# Mutations in a nanobody designed against toxin RelE3

The target was toxin RelE3: MYRIVLTKRAEKSFTALPEDIQSRCGDILDELQYSFAPIRLDIIKLKGHTDTYRIRLGDWRIIYNVDKKNKLIIVYDILPRKTAYRGLKR

The starting nanobody, numbered sequentially along its chain, was: EVQLVESGGGLVQPGGSLTLSCAASGFTVSSAIMAWYRQAPGKKRELVAGVEDDGDIYYMDSVKGRFTISRDNAKNSVYLQMNSLRAEDTAVYYCAAARVSNLSKGYWGQGTLVTVSS

A model of the two together, with the target as the first chain:
């Protein structure tokens, strides 16, 4: 099983989510303990970042890193879709 | 064309056993994450067991020790041996796959019904 750890930023982002999104995030994090890439979820591997992935959850994105050797998943942040795209535009 | 075809579902009494089979075509099972999900009436679809591309196997706590997943690369197939079945295991069971080359595209079989009843 993977140990799930949230960064301080991710913890702050999680507590700021709407209650229903918090519940859905919790279910996703529970599944990540078993599988680094749950098949039922919309996941991509982020280019330019070692072993870093993004889960799409409605208008939100969960960004996480997978260390298979140490069975560790670090959730970096939980971002709204619009904020993520604004940061990527020139 | 990717296909997943499940078989082996049926009616079984509590304490009984069933083996589910999933035949894959259009990709190699050893290049994918393979899993079994189930969905009981009125409940959301839940993970049961899976095998990662590197062969690492995982089980949900509710089935650990009762269910066994296996992968046969020569037959390009995945199996779920279900022992000590309980009424709570009644569900439609789905074989699922995601290729490690494209994790954003999940593939699902049609489902096979398992009913555990007296």
């Amino acid at each position: 099983m993977y140990r799930i750890v949230l960064t301080k930023r991710a913890e702050k982002s999680f507590t700021a989510l709407p209650e229903d999104i918090q519940s859905r995030c919790g279910d996703i994090l529970d599944e990540l303990q078993y599988s680094f890439a749950p098949i039922r979820l919309d996941i991509i591997k982020l280019k330019g970042h070692t072993d870093t992935y993004r889960i799409r959850l409605g208008d939100w994105r969960i960004i996480y890193n997978v260390d298979k050797k140490n069975k560790l998943i670090i959730v970096y942040d939980i971002l709204p879709r619009k904020t993520a795209y604004r940061g990527l535009k020139r | 064309e990717v296909q997943l075809v499940e078989s082996g579902g049926g009616l079984v009494q509590p304490g009984g056993s069933l083996t589910l089979s999933c035949a894959a075509s259009g990709f190699t099972v050893s290049s994918a994450i393979m899993a079994w999900y189930r969905q009981a009436p009125g409940k959301k679809r839940e993970l049961v067991a899976g095998v990662e591309d590197d062969g690492d196997i995982y089980y949900m706590d509710s089935v650990k020790g009762r269910f066994t997943i296996s992968r046969d690369n020569a037959k390009n197939s995945v199996y779920l041996q279900m022992n000590s079945l309980r009424a709570e295991d009644t569900a439609v069971y789905y074989c699922a796959a995601a290729r490690v080359s494209n994790l954003s595209k999940g593939y699902w079989g049609q489902g096979t019904l398992v009913t555990v009843s007296s």

All structures and binding outcomes here were computed predictions, with no experiment behind them.

## G106S

For the G106S mutant, we'd expect binding on par with that of its parent, the starting design. This CDR3 glycine only grazed target I39, whereas serine packed against it. Elsewhere, binder I33 reached target A37, and binder E52 gained a hydrogen bond to target Y2. The extra contacts brought no clear benefit, so glycine stayed.

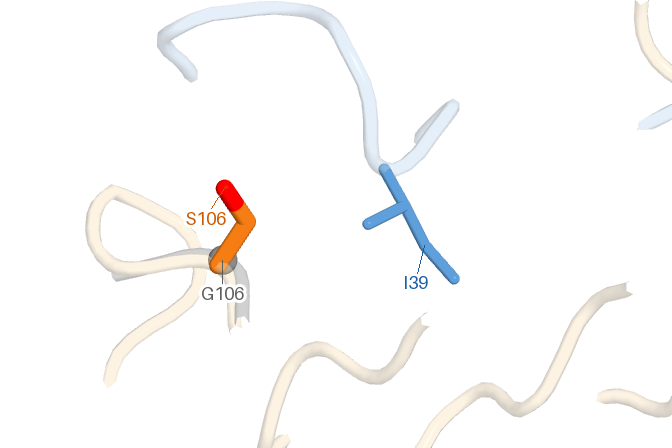
G106S beside target I39, with the old side chain in gray, the new one in orange and the target in blue. The close-ups each come from a single predicted structure, whose polar contacts are dashed; the text follows the consensus of the predictions, so the two can differ.

## D56Q

In the D56Q mutant, predicted recognition of the target was far poorer than in the parent. The CDR2 aspartate had formed a salt bridge with target K71. Glutamine is neutral and longer, but the mutant could not be placed reliably on the target, so this result alone could not separate charge from shape. Aspartate was kept.

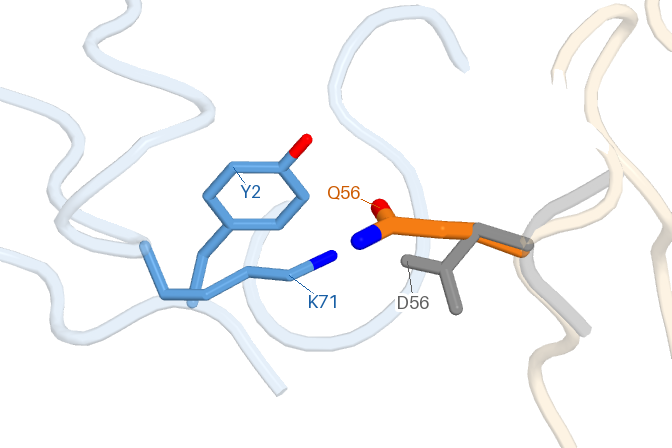
D56Q laid onto the parent's pose, with target Y2 and K71.

## E52I

The E52I mutant was predicted to bind much worse and was dropped. In the parent, this CDR2 glutamate lay against target F36 and paired with target K68. With isoleucine, no dependable arrangement of the complex emerged. A branched, nonpolar side chain may have been a poor substitute for one that could both pack and make polar contacts.

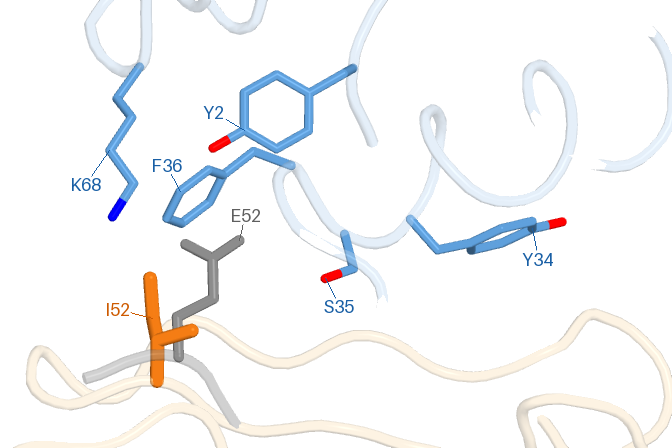
E52I laid onto the parent's pose, with target Y2, Y34, S35, F36 and K68.

## Y58L

For Y58L, we'd expect weaker binding than the parent's. The CDR2 tyrosine had rested on target Y34 and S35 and hydrogen-bonded to that serine. Leucine has neither the flat ring nor the hydroxyl, and either loss could have mattered, although the mutant's position on the target was too uncertain to inspect. Tyrosine stayed.

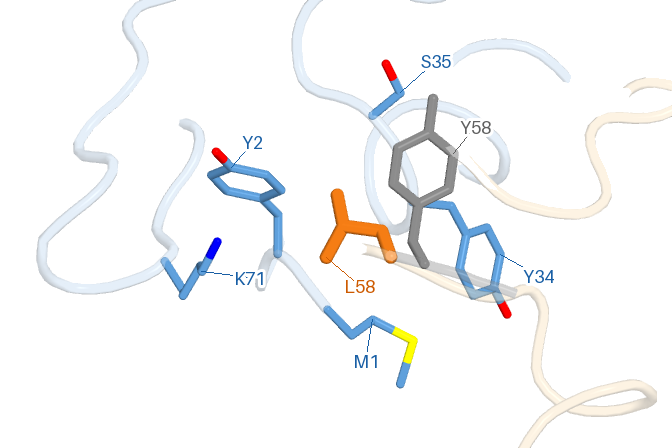
Y58L with target Y2, Y34, S35 and K71.

## A98K

In the A98K mutant, modelled recognition improved over the parent. Alanine in CDR3 had simply packed against target I39. Lysine kept that contact and added hydrogen bonds to the backbone of target P38, I39 and L41. It probably suited this loop because its hydrocarbon stem could lie along the isoleucine while its amino group reached exposed carbonyls.

Binder Y37 also gained packing against target I39. Meanwhile, binder E52 and D54 lost their salt bridges to target K68, and binder Y58 lost its hydrogen bond to target S35. Despite those losses, A98K became the parent.

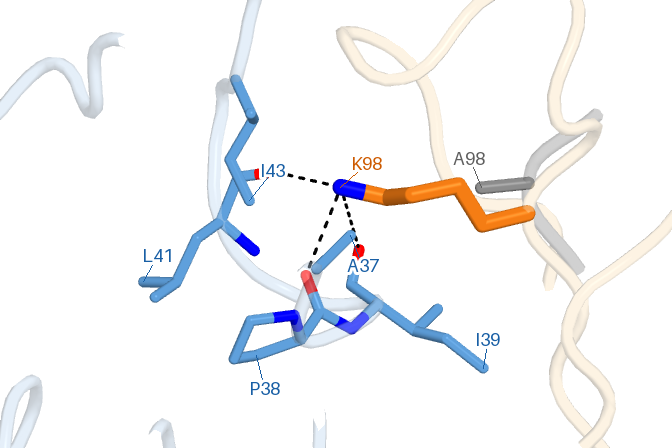
A98K with target A37, P38, I39, L41 and I43.

## I33L

The I33L mutant was predicted to bind better than this new parent. In CDR1, isoleucine had touched target F36, A37 and I39, while leucine touched only F36. Binder E52 gained packing against target S35, and binder Y37 gave up its packing on target I39. Moving the side chain's branch point may have eased the fit, but the contacts did not clearly explain the gain. I33L was carried forward with A98K.

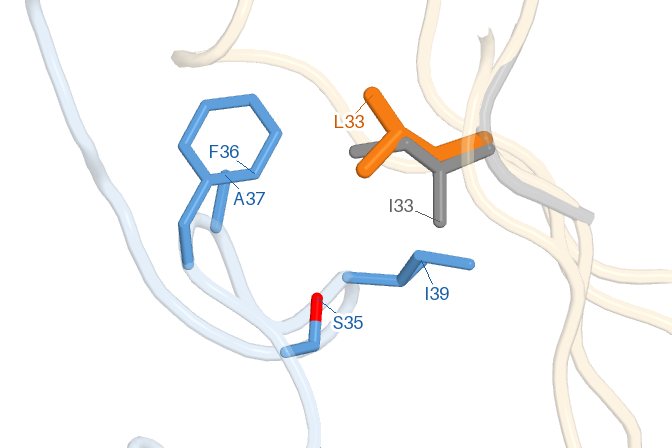
I33L with target S35, F36, A37 and I39.

## G106Q

For G106Q, we'd expect binding much like that of the I33L/A98K parent. Where glycine had brushed target I39, glutamine reached target R40. Binder K98 traded its hydrogen bond to target P38 for packing, and binder W108 lost contact with target I39. As with serine, a side chain here was tolerated without an advantage, and the parent stood.

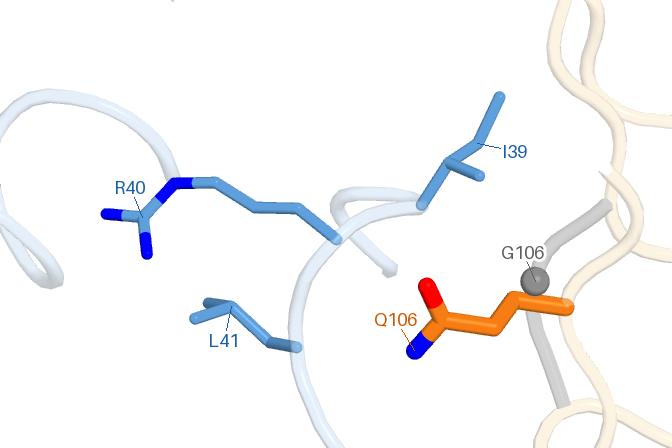
G106Q with target I39, R40 and L41.

## S104F

In the S104F mutant, predicted recognition was far poorer than in the parent. This CDR3 serine made a backbone-to-backbone hydrogen bond with I43, on a strand of the target. Phenylalanine preserved the bond and added packing against target D42 and I44, while binder E52 lost its packing on target S35. Those changes hardly explained so large a drop, though a bulky ring may have sat awkwardly beside the strand. Serine was retained.

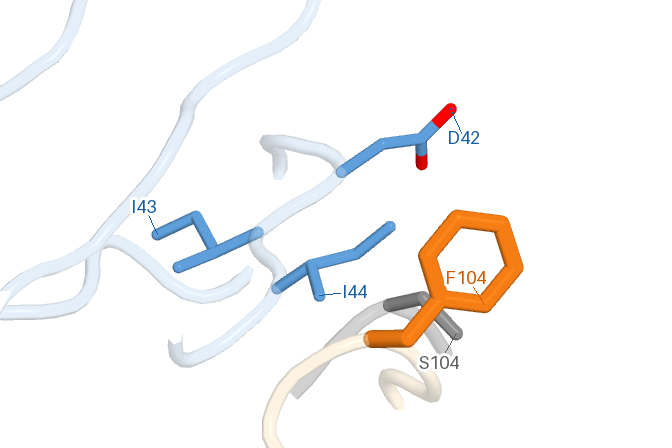
S104F with target D42, I43 and I44.

## D56S

The D56S mutant was predicted to bind about as well as the parent, which remained in place. Serine gave up the salt bridge and scarcely reached target K71. Target I39 gained a contact with binder L33 and lost one with binder W108. The salt bridge therefore looked dispensable, at least in this parent, and glutamine's earlier failure may have owed more to length than to lost charge.

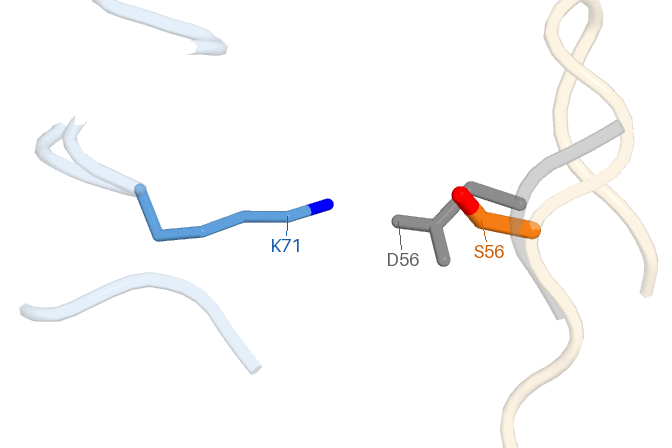
D56S with target K71.

## Y58F

For Y58F, we'd expect binding to be weaker than the parent's. Phenylalanine still lay against target Y34 and S35, although binder E52 lost its packing on S35. The tyrosine's hydrogen bond had already disappeared with A98K, so breaking it could not explain the result. Together with Y58L, this suggested that the whole tyrosine mattered, perhaps because its hydroxyl suited the polar surroundings. Tyrosine stayed again.

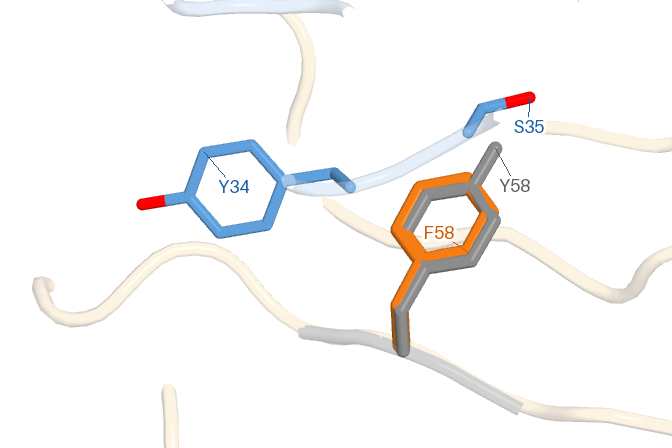
Y58F with target Y34 and S35.

## T28A

In the T28A mutant, computed recognition was about equal to the parent's. Neither threonine nor alanine at this CDR1 position made a lasting contact with the target, which probably explained the indifference. Binder E52 lost its packing against target F36 at no evident cost. The mutation was not carried forward.

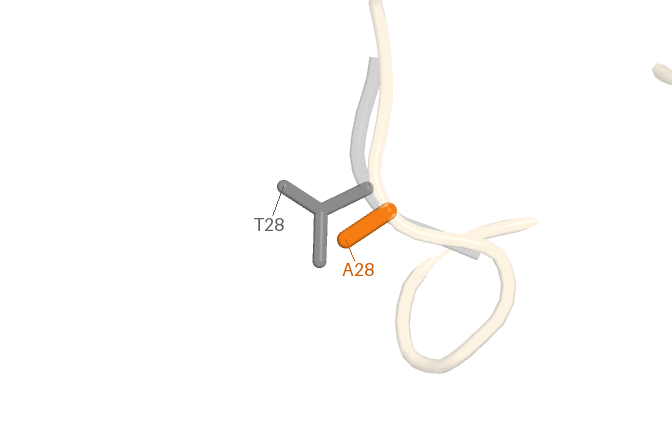
T28A, with no target residue close enough to be drawn.

## K98A

The K98A mutant was predicted to bind far worse. Restoring alanine removed the side chain that hydrogen-bonded to the backbone of target P38 and L41 and lay along I39, and the complex could no longer be modelled with confidence. This mutant differed from the starting design only by I33L, which suggested that leucine's benefit depended on having the lysine. Binder K98 was kept.

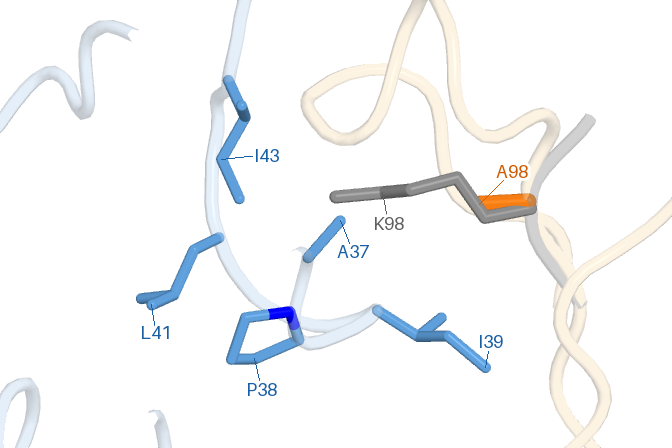
K98A laid onto the parent's pose, with target A37, P38, I39, L41 and I43.

## A97P

For A97P, we'd expect much weaker binding than the parent's. This CDR3 alanine only skimmed target I39, so there was little direct contact to lose, yet the mutant found no convincing placement. Proline restricts the backbone and removes its amide hydrogen, which may have disturbed the neighboring binder residues A96 and K98. Alanine stayed.

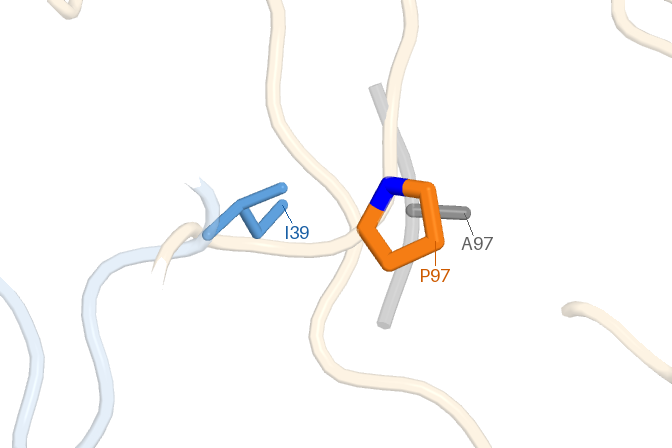
A97P laid onto the parent's pose, with target I39.

## A96V

In the A96V mutant, predicted recognition was far poorer than in the parent. Both alanine and valine at this CDR3 position packed against target I39, but with valine, the binder's framework residue W108 lost its own I39 contact. That contact had also vanished harmlessly in G106Q and D56S, so its loss alone was an unlikely cause. Crowding by valine's extra methyl groups seemed more plausible. The mutation was discarded.

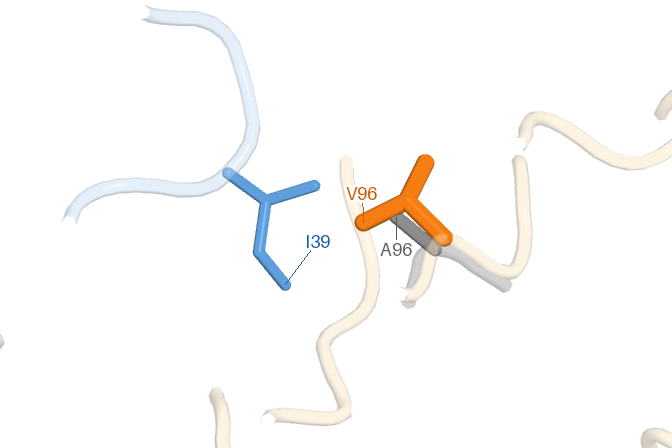
A96V with target I39.

## K98S

The K98S mutant was predicted to bind much worse, leaving the parent unchanged. Serine can donate a hydrogen bond, but it was probably too short to reach the backbone of target P38 and L41 while covering I39. As with K98A, there was no trustworthy complex to examine. Both results pointed to a need for lysine's reach, and possibly its charge.

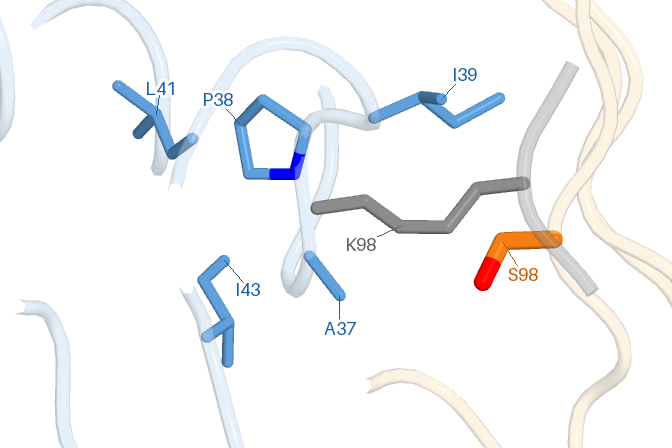
K98S laid onto the parent's pose, with target A37, P38, I39, L41 and I43.

## E52M

For E52M, we'd expect weaker binding than the parent's. By now the glutamate hydrogen-bonded to target S35 and packed against both S35 and F36. Methionine kept only the F36 contact. Binder L33, L47 and D53 also lost their respective contacts with target F36, Y34 and K68, although binder Y37 gained a hydrogen bond to the backbone of target R40. Like E52I, this suggested that a nonpolar side chain could not replace glutamate's polar tip, and glutamate stayed.

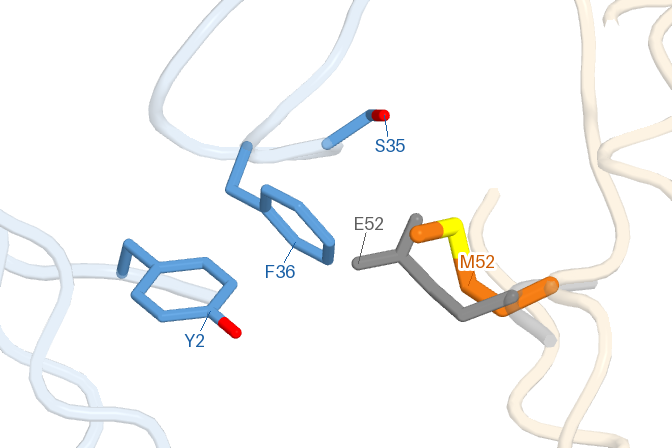
E52M with target Y2, S35 and F36.

## S104Y

In the S104Y mutant, modelled recognition was poorer than in the parent. Tyrosine kept the backbone hydrogen bond with target I43 and added nothing, so the contacts left the decline unexplained. The penalty was milder than phenylalanine's, but both results suggested that aromatic bulk was unwelcome beside this strand. Serine was kept.

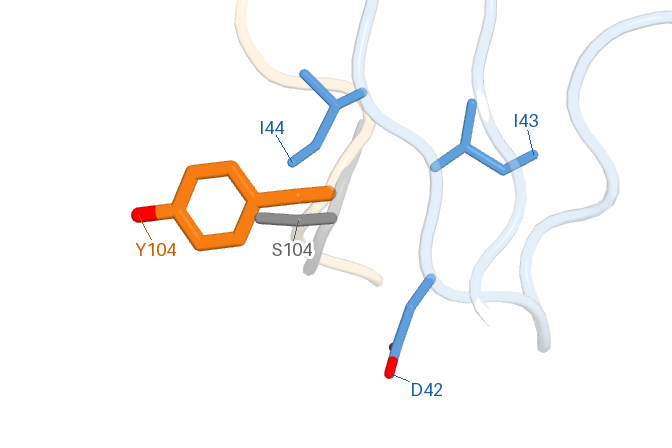
S104Y with target D42, I43 and I44.

## I33L/A98K and what RelE3 wanted from a binder

The best design overall was I33L/A98K. It was predicted to bind far better than the starting nanobody, with moderate confidence in the modelled interface.

Its sequence was: EVQLVESGGGLVQPGGSLTLSCAASGFTVSSALMAWYRQAPGKKRELVAGVEDDGDIYYMDSVKGRFTISRDNAKNSVYLQMNSLRAEDTAVYYCAAKRVSNLSKGYWGQGTLVTVSS

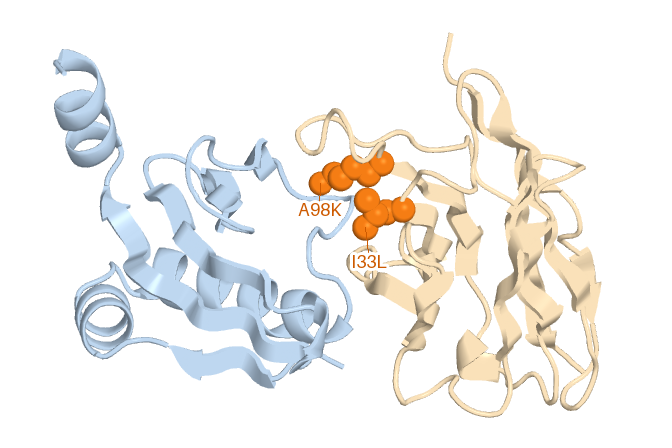
The whole final complex, with the target in pale blue, the binder in pale orange and the I33L/A98K side chains as orange spheres.

The predictions favored a close fit around the target loop containing I39. On the binder, that meant lysine at 98 to reach the loop's backbone, with small alanines at 96 and 97. Along target Y34 to F36, they favored tyrosine at binder position 58, glutamate at 52 and, with K98 present, leucine at 33. A small serine at binder position 104 suited the backbone pairing with target I43.

Other contacts supported the modelled interface but were never tested by mutation. Binder Y37, L47 and W108 together covered target E31, Y34, I39 and R40, while binder L103 lay against target A37, I43 and Y53. Binder K44 and D53 formed salt bridges with target D27 and K68, respectively.

On the binder, the predictions argued against short side chains at 98, proline at 97, valine at 96, aromatic rings at 104, nonpolar replacements at 52 or 58, and glutamine at 56. They tolerated T28A, D56S, G106S and G106Q without rewarding them. Added contacts alone were a poor guide, and the predictions appeared to favor side chains whose length, shape and polarity matched their patch of the target.